A binder for this site on the DUF4352 domain-containing protein from Kurthia had a mixed chemical problem to solve. The target's strands displayed aromatic rings alongside acidic and basic side chains, so covering one kind of surface meant living next to another.

The target sequence: MVNVEINEQGNFGNVHVEVDKVRMYPKSTRIYLFLYNKNDARIYLNDSSIKLYADGKEIPSKYEVLDQSIRLPRSLEPNKGTRGVMAFEVVPKDTKKLDLTFEMTMVNQKKPIQFSHEMNMEVIKK

The starting minibinder, 69 residues long: MSREERRQRILRALRAKYRELREAGASAEEIMRRLLREVDRLAGESEDEDEDENEPDIGEFKAYVDRLV

Modelled complex:
């Protein structure tokens, strides 16, 4: 298992997103996120929009390995936060960059909120 | 230590961290972020990938944090 600390964050359409870490398990790659909804309306995570690219190559989603309790919820109320995991197929060990993208929507907004973040892979801290 | 004793110890740790953050004047967002990370640290992290995912009571701890904040 390889554990890479990221601790990167930003604001996307009044949603605060932090990518905490990436863990490379023998059968999956897991990305740990915190989201905080600063909007005055509920946001919805579009599960089908979740994409991961390793050095430009798409890595398939593998949500089935996740227990329900650690998955990100499908929606988040105003002024609430959540922490959860996105799971993917195994990423090559020599990967230099990961790009994570996904969309969030609100009922009163026609354009989705786009999240996109490039992560540089670094030596794991113990 | 029993599972119930471990569960109670984790809940107490979360409440203590909550009070610490409130007394320090942290925003609701910062408190939520820090407490949910603490849940992961205390109950969620594993060196071994577990196919059965006999996760401890992590969902319960997340719900507890949600009620606190």

Every structure and binding outcome here was computed, and none was measured.

The binder's second helix lay across target Phe34, with salt bridges on either side. An acidic loop reached toward target Tyr25, and the third helix touched target Ser69, Ile70 and Lys80. This design was the first baseline, and a mutant replaced the baseline only when it was predicted to bind better.

The Asp40Glu and Glu45Gly mutant was predicted to bind about as tightly as the baseline. The longer Glu40 kept the salt bridges to target Lys21 and Arg83, while Gly45 gave up its link to Lys21, suggesting that link was dispensable.

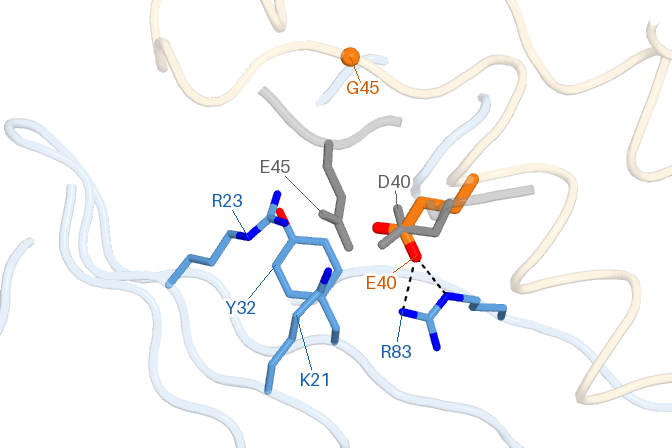
Asp40Glu and Glu45Gly, with old side chains in gray, new ones in orange, and target Lys21, Arg23, Tyr32 and Arg83 in blue. Each close-up shows one of several predicted models, with close polar atoms joined by dashes; the description keeps to bonds found in a majority of the models.

With Asp40Lys and Glu49Pro, engagement was expected to be severely impaired, and no reliable pose emerged. Lysine probably met repulsion from target Lys21 and Arg83, while proline could not reproduce glutamate's hydrogen bonds to target Lys27 and Ser28. Either could have been responsible.

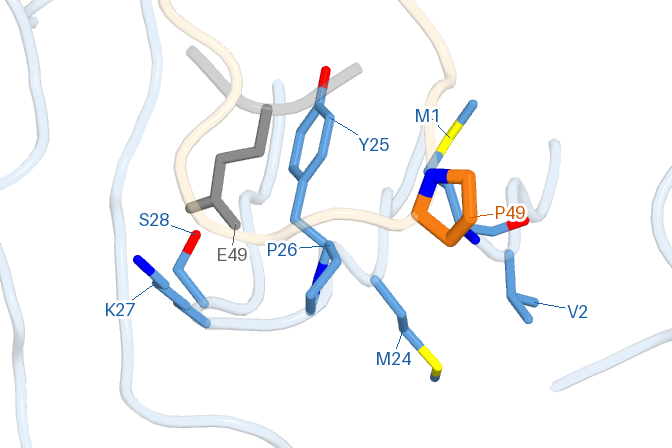
Glu49Pro, laid onto the earlier pose, near target Tyr25, Pro26, Lys27 and Ser28.

Predicted affinity after Glu29Tyr and Glu53Met decreased. Tyr29 lay against target His16, Phe34 and Tyr36, and Met53 reached target Val65. However, the salt bridge to target Lys38 disappeared and binder Met32 lost contact with Phe34, perhaps crowded out by the new ring.

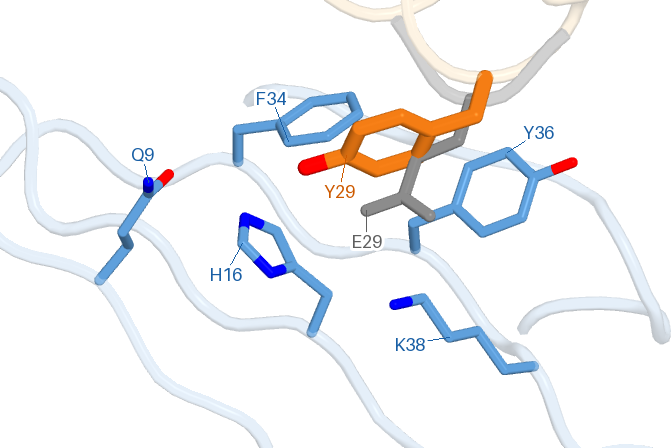
Glu29Tyr beside target His16, Phe34, Tyr36 and Lys38.

Arg33Phe with Asp66Leu seemed to diminish computed affinity sharply, leaving the pose uncertain. The original residues had paired with target Glu18 and Lys80, respectively, so the hydrophobic replacements plausibly removed an anchor from each of two helices.

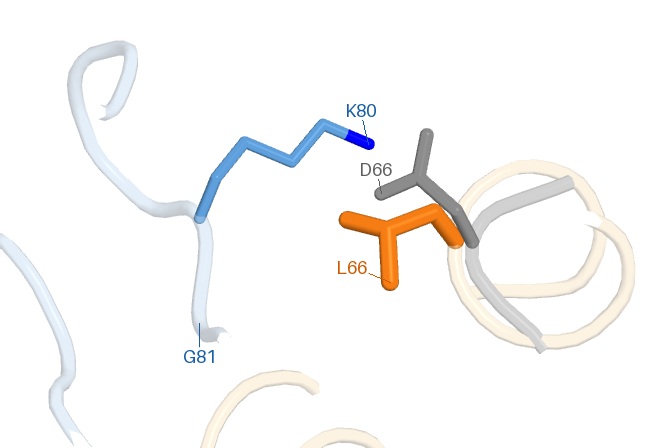
Asp66Leu, superimposed on the earlier pose, near target Lys80 and Gly81.

Introducing Ser46Phe and Glu53Tyr brought an improvement in predicted binding, and this became the baseline. Neither new residue held a steady target contact. The pose shifted, however, and binder Glu47 gained a salt bridge to target Arg23 and a backbone hydrogen bond to target Tyr25. The benefit may have come from rearranging the loop.

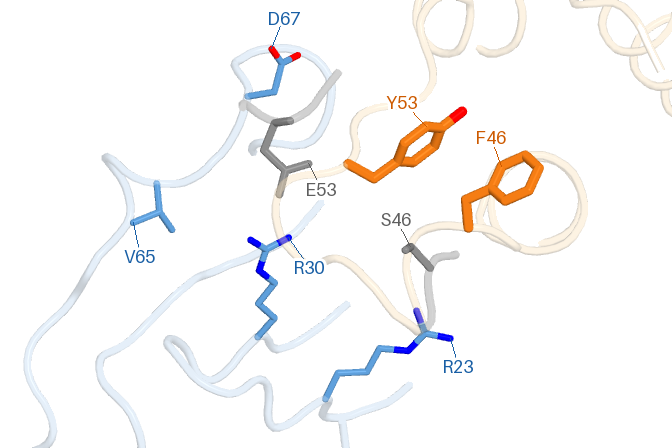
Ser46Phe and Glu53Tyr with target Arg23, Arg30, Val65 and Asp67.

The Glu29Leu and Glu45Asp mutant was modelled as a tighter binder, and both mutations were kept. Leu29 gave up polar bonds to target His16 and Lys38 but nestled against target His16, Phe34 and Tyr36. A compact hydrocarbon probably suited those rings, although Asp45, which had no lasting contact, could have helped indirectly.

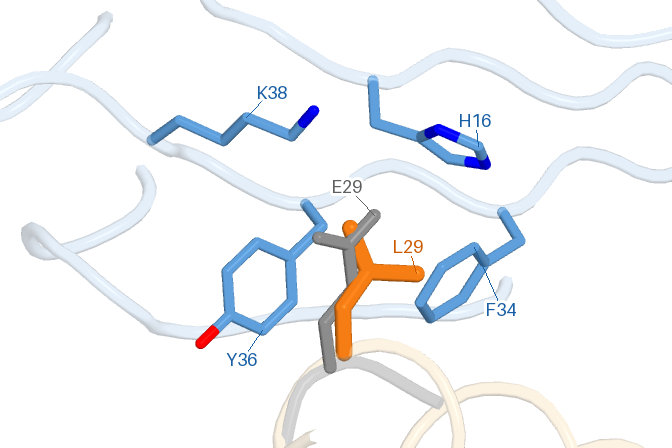
Glu29Leu among target His16, Phe34, Tyr36 and Lys38.

When the binder took on Arg22Phe and Phe46Ser, its predicted engagement was impaired. Position 22 had no steady partner before or after. Ser46 made a backbone hydrogen bond to target Tyr25, but binder Glu51 lost its hold on target Tyr25 and Lys27, possibly a costly exchange.

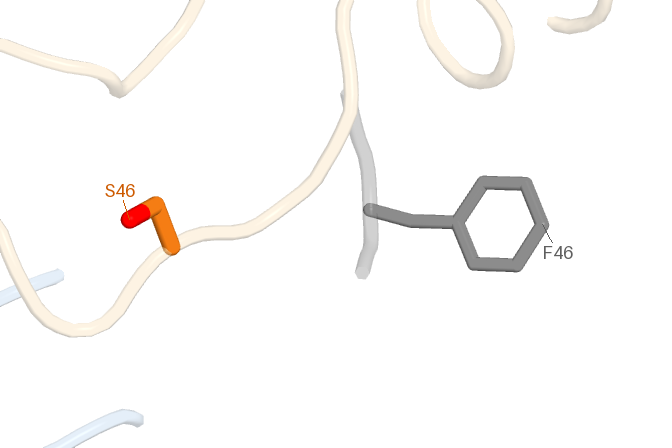
Phe46Ser, with the old binder laid onto the new pose and no target residue close enough to draw.

Computed affinity following Leu29Asp and Phe46Ser fell steeply, with no dependable pose. Aspartate placed a charge where leucine had covered aromatic rings, and stripping water from it would be expensive. That was a likely cause, though the loop changed too.

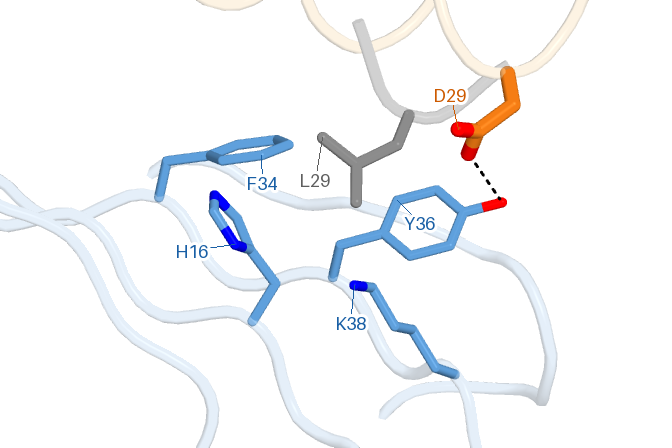
Leu29Asp with target His16, Phe34, Tyr36 and Lys38.

Arg33Glu with Asp66Asn appeared to weaken modelled binding. Glu33 still touched target Phe34, but now faced target Glu18 with a like charge. Asn66 had a backbone hydrogen bond to target Lys80 in place of a salt bridge. Both results suggested poorer charge matching.

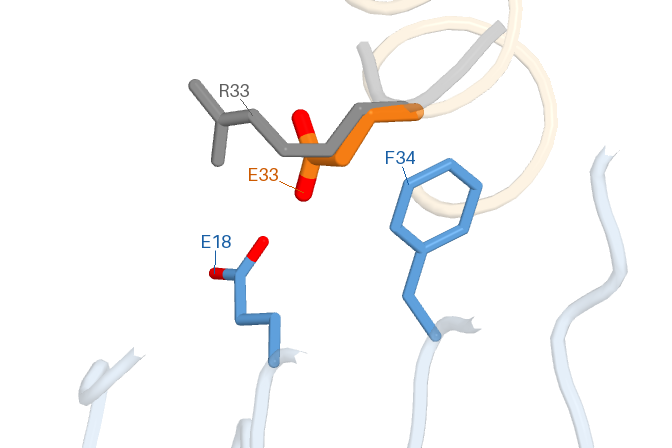
Arg33Glu next to target Glu18 and Phe34.

Introducing Glu47Met and Glu51Gln produced a decline in predicted binding. Met47 found no stable partner, where glutamate had grazed target Arg23. Glu51 had hydrogen-bonded to target Lys27, Ser28 and Arg30, whereas Gln51 only brushed target Tyr25 and Arg30. This basic region apparently preferred an acid.

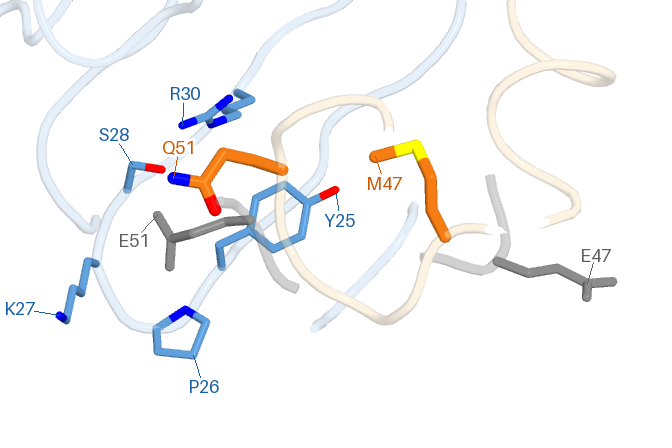
Glu51Gln and Glu47Met with target Tyr25, Lys27, Ser28 and Arg30.

The Arg33Met and Asp40Met mutant was predicted to bind far less tightly. Met33 rested on target Phe34 and Met40 on target Ile70 and Arg83, but the salt bridges to target Glu18 and Arg83 were gone, and binder Leu36 left Phe34. Nonpolar contact seemed a poor substitute for those charge pairs.

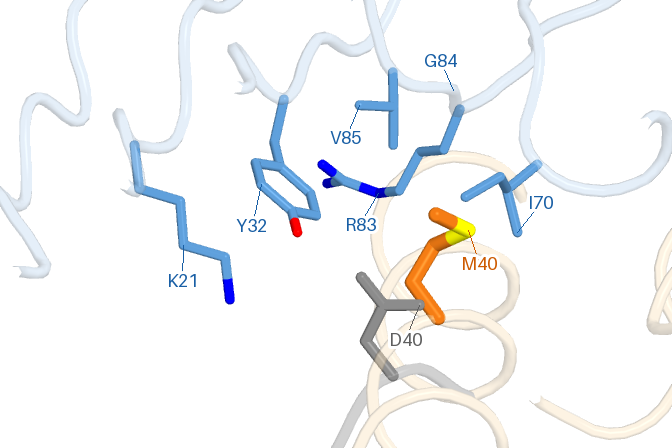
Asp40Met near target Lys21, Tyr32, Ile70 and Arg83.

With Ala13Glu and Lys62Tyr, engagement was expected to suffer badly. Position 13 made no steady contact in either form. Tyr62 leaned on target Ile70 and Arg83 but lost lysine's hydrogen bonds to the backbone of target Ser69 and Arg83, which may have positioned the third helix.

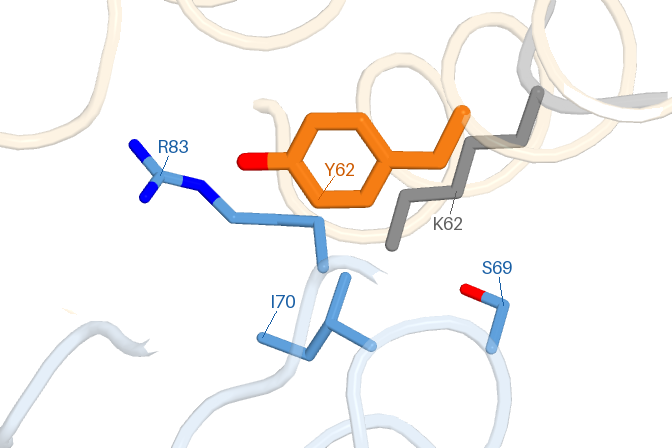
Lys62Tyr beside target Ser69, Ile70 and Arg83.

Modelled affinity after Arg33Val and Asp45Gln decreased. Val33 still touched target Phe34 but could not pair with target Glu18, and binder Leu29 slipped off Phe34. New contacts from Gln45 and binder Phe46 to target Ile70 apparently did not compensate.

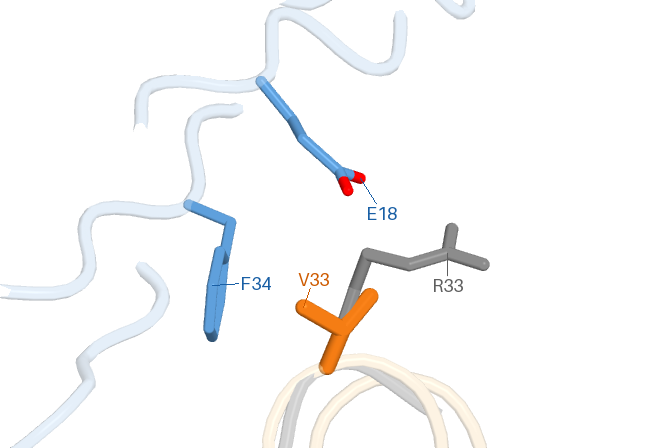
Arg33Val with target Glu18 and Phe34.

Arg37Trp with Lys62Asp seemed to diminish predicted affinity. Trp37 traded polar bonds to target Asn7, Glu18 and Asp20 for packing that included target Phe34, which binder Leu29 no longer touched. Asp62 formed a salt bridge to target Arg83 but lost lysine's bonds to the target backbone. Either trade could have hurt.

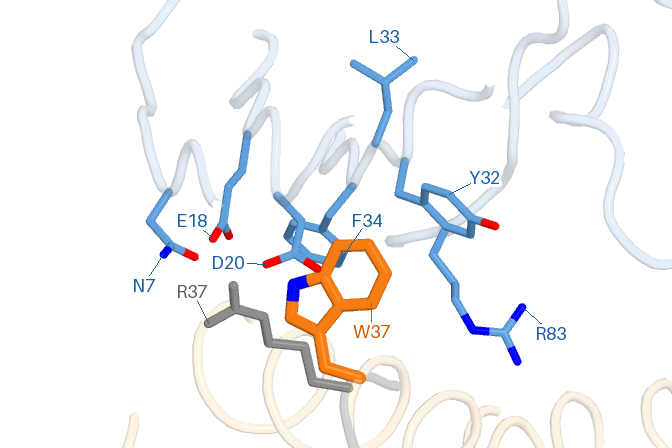
Arg37Trp among target Asn7, Glu18, Asp20, Phe34 and Arg83.

Introducing Glu49Arg and Asn54Glu gave a decline in computed binding. Arg49 only skimmed target Tyr25 and Arg30, and Glu54 lost asparagine's contact with target Asp67, perhaps through repulsion. Binder Asp50 moved onto target Lys27 as binder Glu51 lost hydrogen bonds there and at target Ser28.

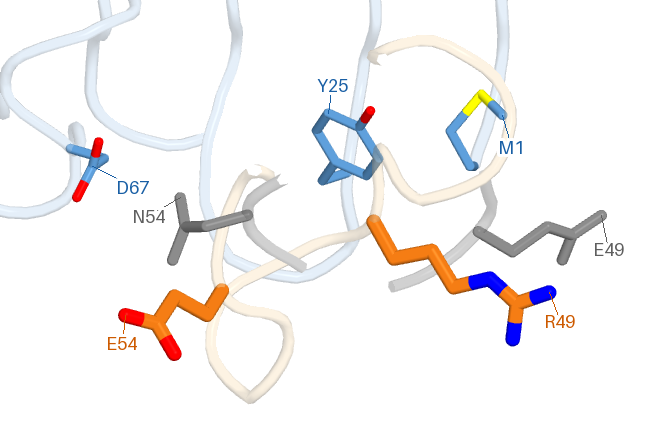
Glu49Arg and Asn54Glu with target Met1, Tyr25 and Asp67.

The Arg37Tyr and Ile58Met mutant was predicted to bind more tightly and became the baseline. Tyr37 surrendered the salt bridges to target Glu18 and Asp20 and merely grazed target Arg83, while position 58 moved from target Ile70 to Ser69. Removing a positive charge near Arg83 may have helped, but the contacts did not clearly explain the gain.

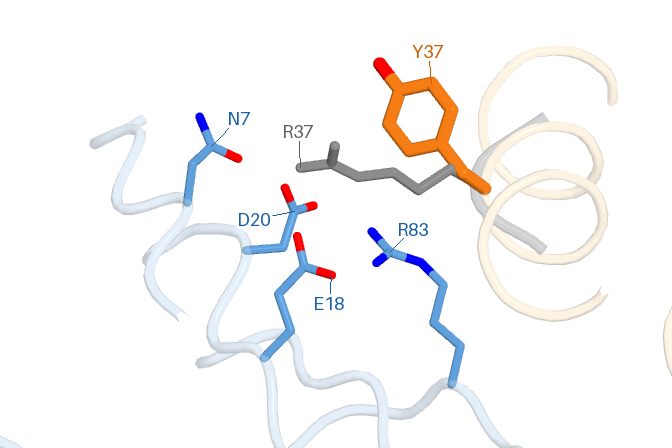
Arg37Tyr with target Asn7, Glu18, Asp20 and Arg83.

When the binder took on Phe46Ser and Asp52Leu, predicted engagement was roughly preserved, and the baseline stayed. Position 46 kept its backbone hydrogen bond to target Tyr25. Leu52 exchanged a salt bridge with target Lys27 for contact with target Tyr25 and Arg30, while binder Glu49 took over contacts from Glu51, perhaps balancing the losses.

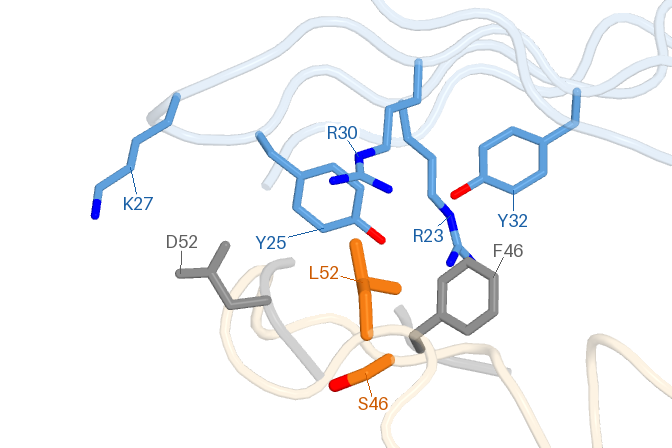
Phe46Ser and Asp52Leu near target Arg23, Tyr25, Lys27 and Arg30.

Computed affinity following Lys17Leu and Asp52Leu decreased. Position 17 had no steady target contact either way. Binder Glu49 again stood in for Glu51, but this time Leu52 found nothing to replace the bridge to target Lys27, which may explain the difference.

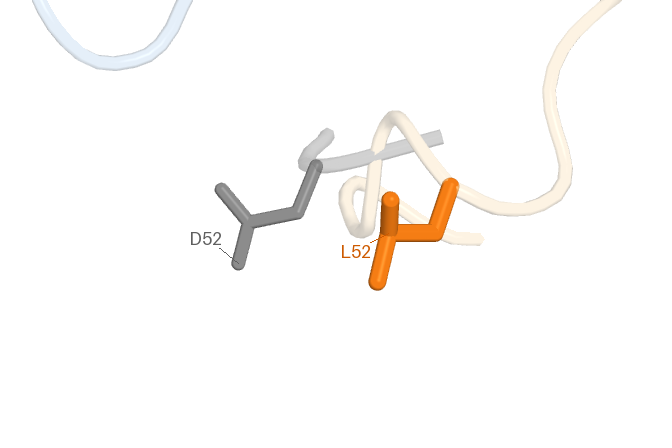
Asp52Leu, with the old binder overlaid on the new pose and no target residue within drawing range.

Phe46Ser with Gly59Asn appeared to lower predicted affinity. Asn59, like glycine, hardly reached target Ser69, and Ser46 added a backbone hydrogen bond to target Arg23. The pose shifted and binder Glu49 replaced Glu51 at target Tyr25 and Lys27, but that swap had once been tolerated, so the cause remained unclear.

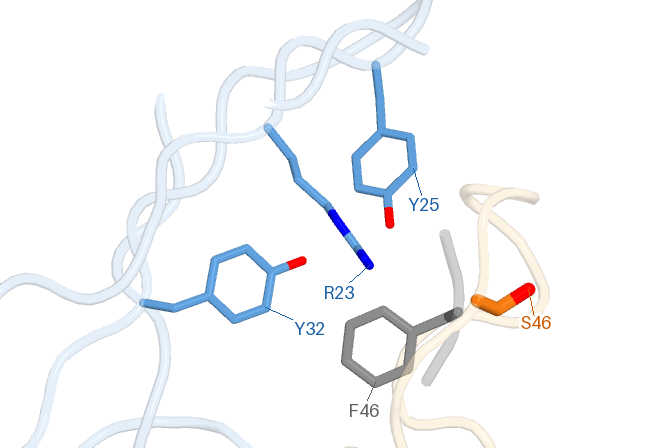
Phe46Ser beside target Arg23, Tyr25 and Tyr32.

The best design carried Glu29Leu, Arg37Tyr, Glu45Asp, Ser46Phe, Glu53Tyr and Ile58Met. It had a confidently modelled interface and was predicted to bind far better than the start.

Its sequence: MSREERRQRILRALRAKYRELREAGASALEIMRRLLYEVDRLAGDFEDEDEDYNEPDMGEFKAYVDRLV

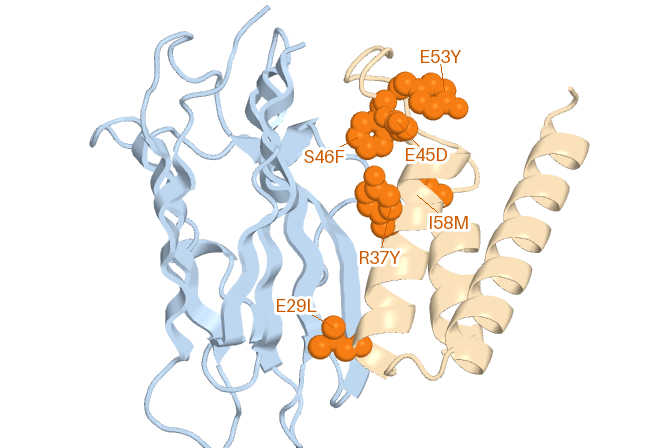
The final complex, with the target pale blue, the binder pale orange and the mutated side chains as orange spheres.

The predictions favored a hydrophobic helix face held between matched charges, though paired mutations left individual contributions uncertain. Binder Leu29, Met32 and Leu36 covered the patch around target Phe34, and mutants with tyrosine or aspartate at 29 fared worse. Around that core, the models favored Arg33 against target Glu18, an acid at 40 against target Arg83, Lys62 against the backbone of target Ser69 and Arg83, and Asp66 against target Lys80. Tyr37 with Met58 was also preferred, despite modest contacts.

In the loop, the predictions favored acids facing the target's basic edge: Asp45 and Glu47 at target Arg23, and Glu51 and Asp52 around target Lys27, with Phe46 and Tyr53 perhaps shaping the approach. The changes to avoid were charge reversals or hydrophobic replacements at binder positions 33, 40, 62 and 66, which accompanied weaker predicted binding even when they added new contacts.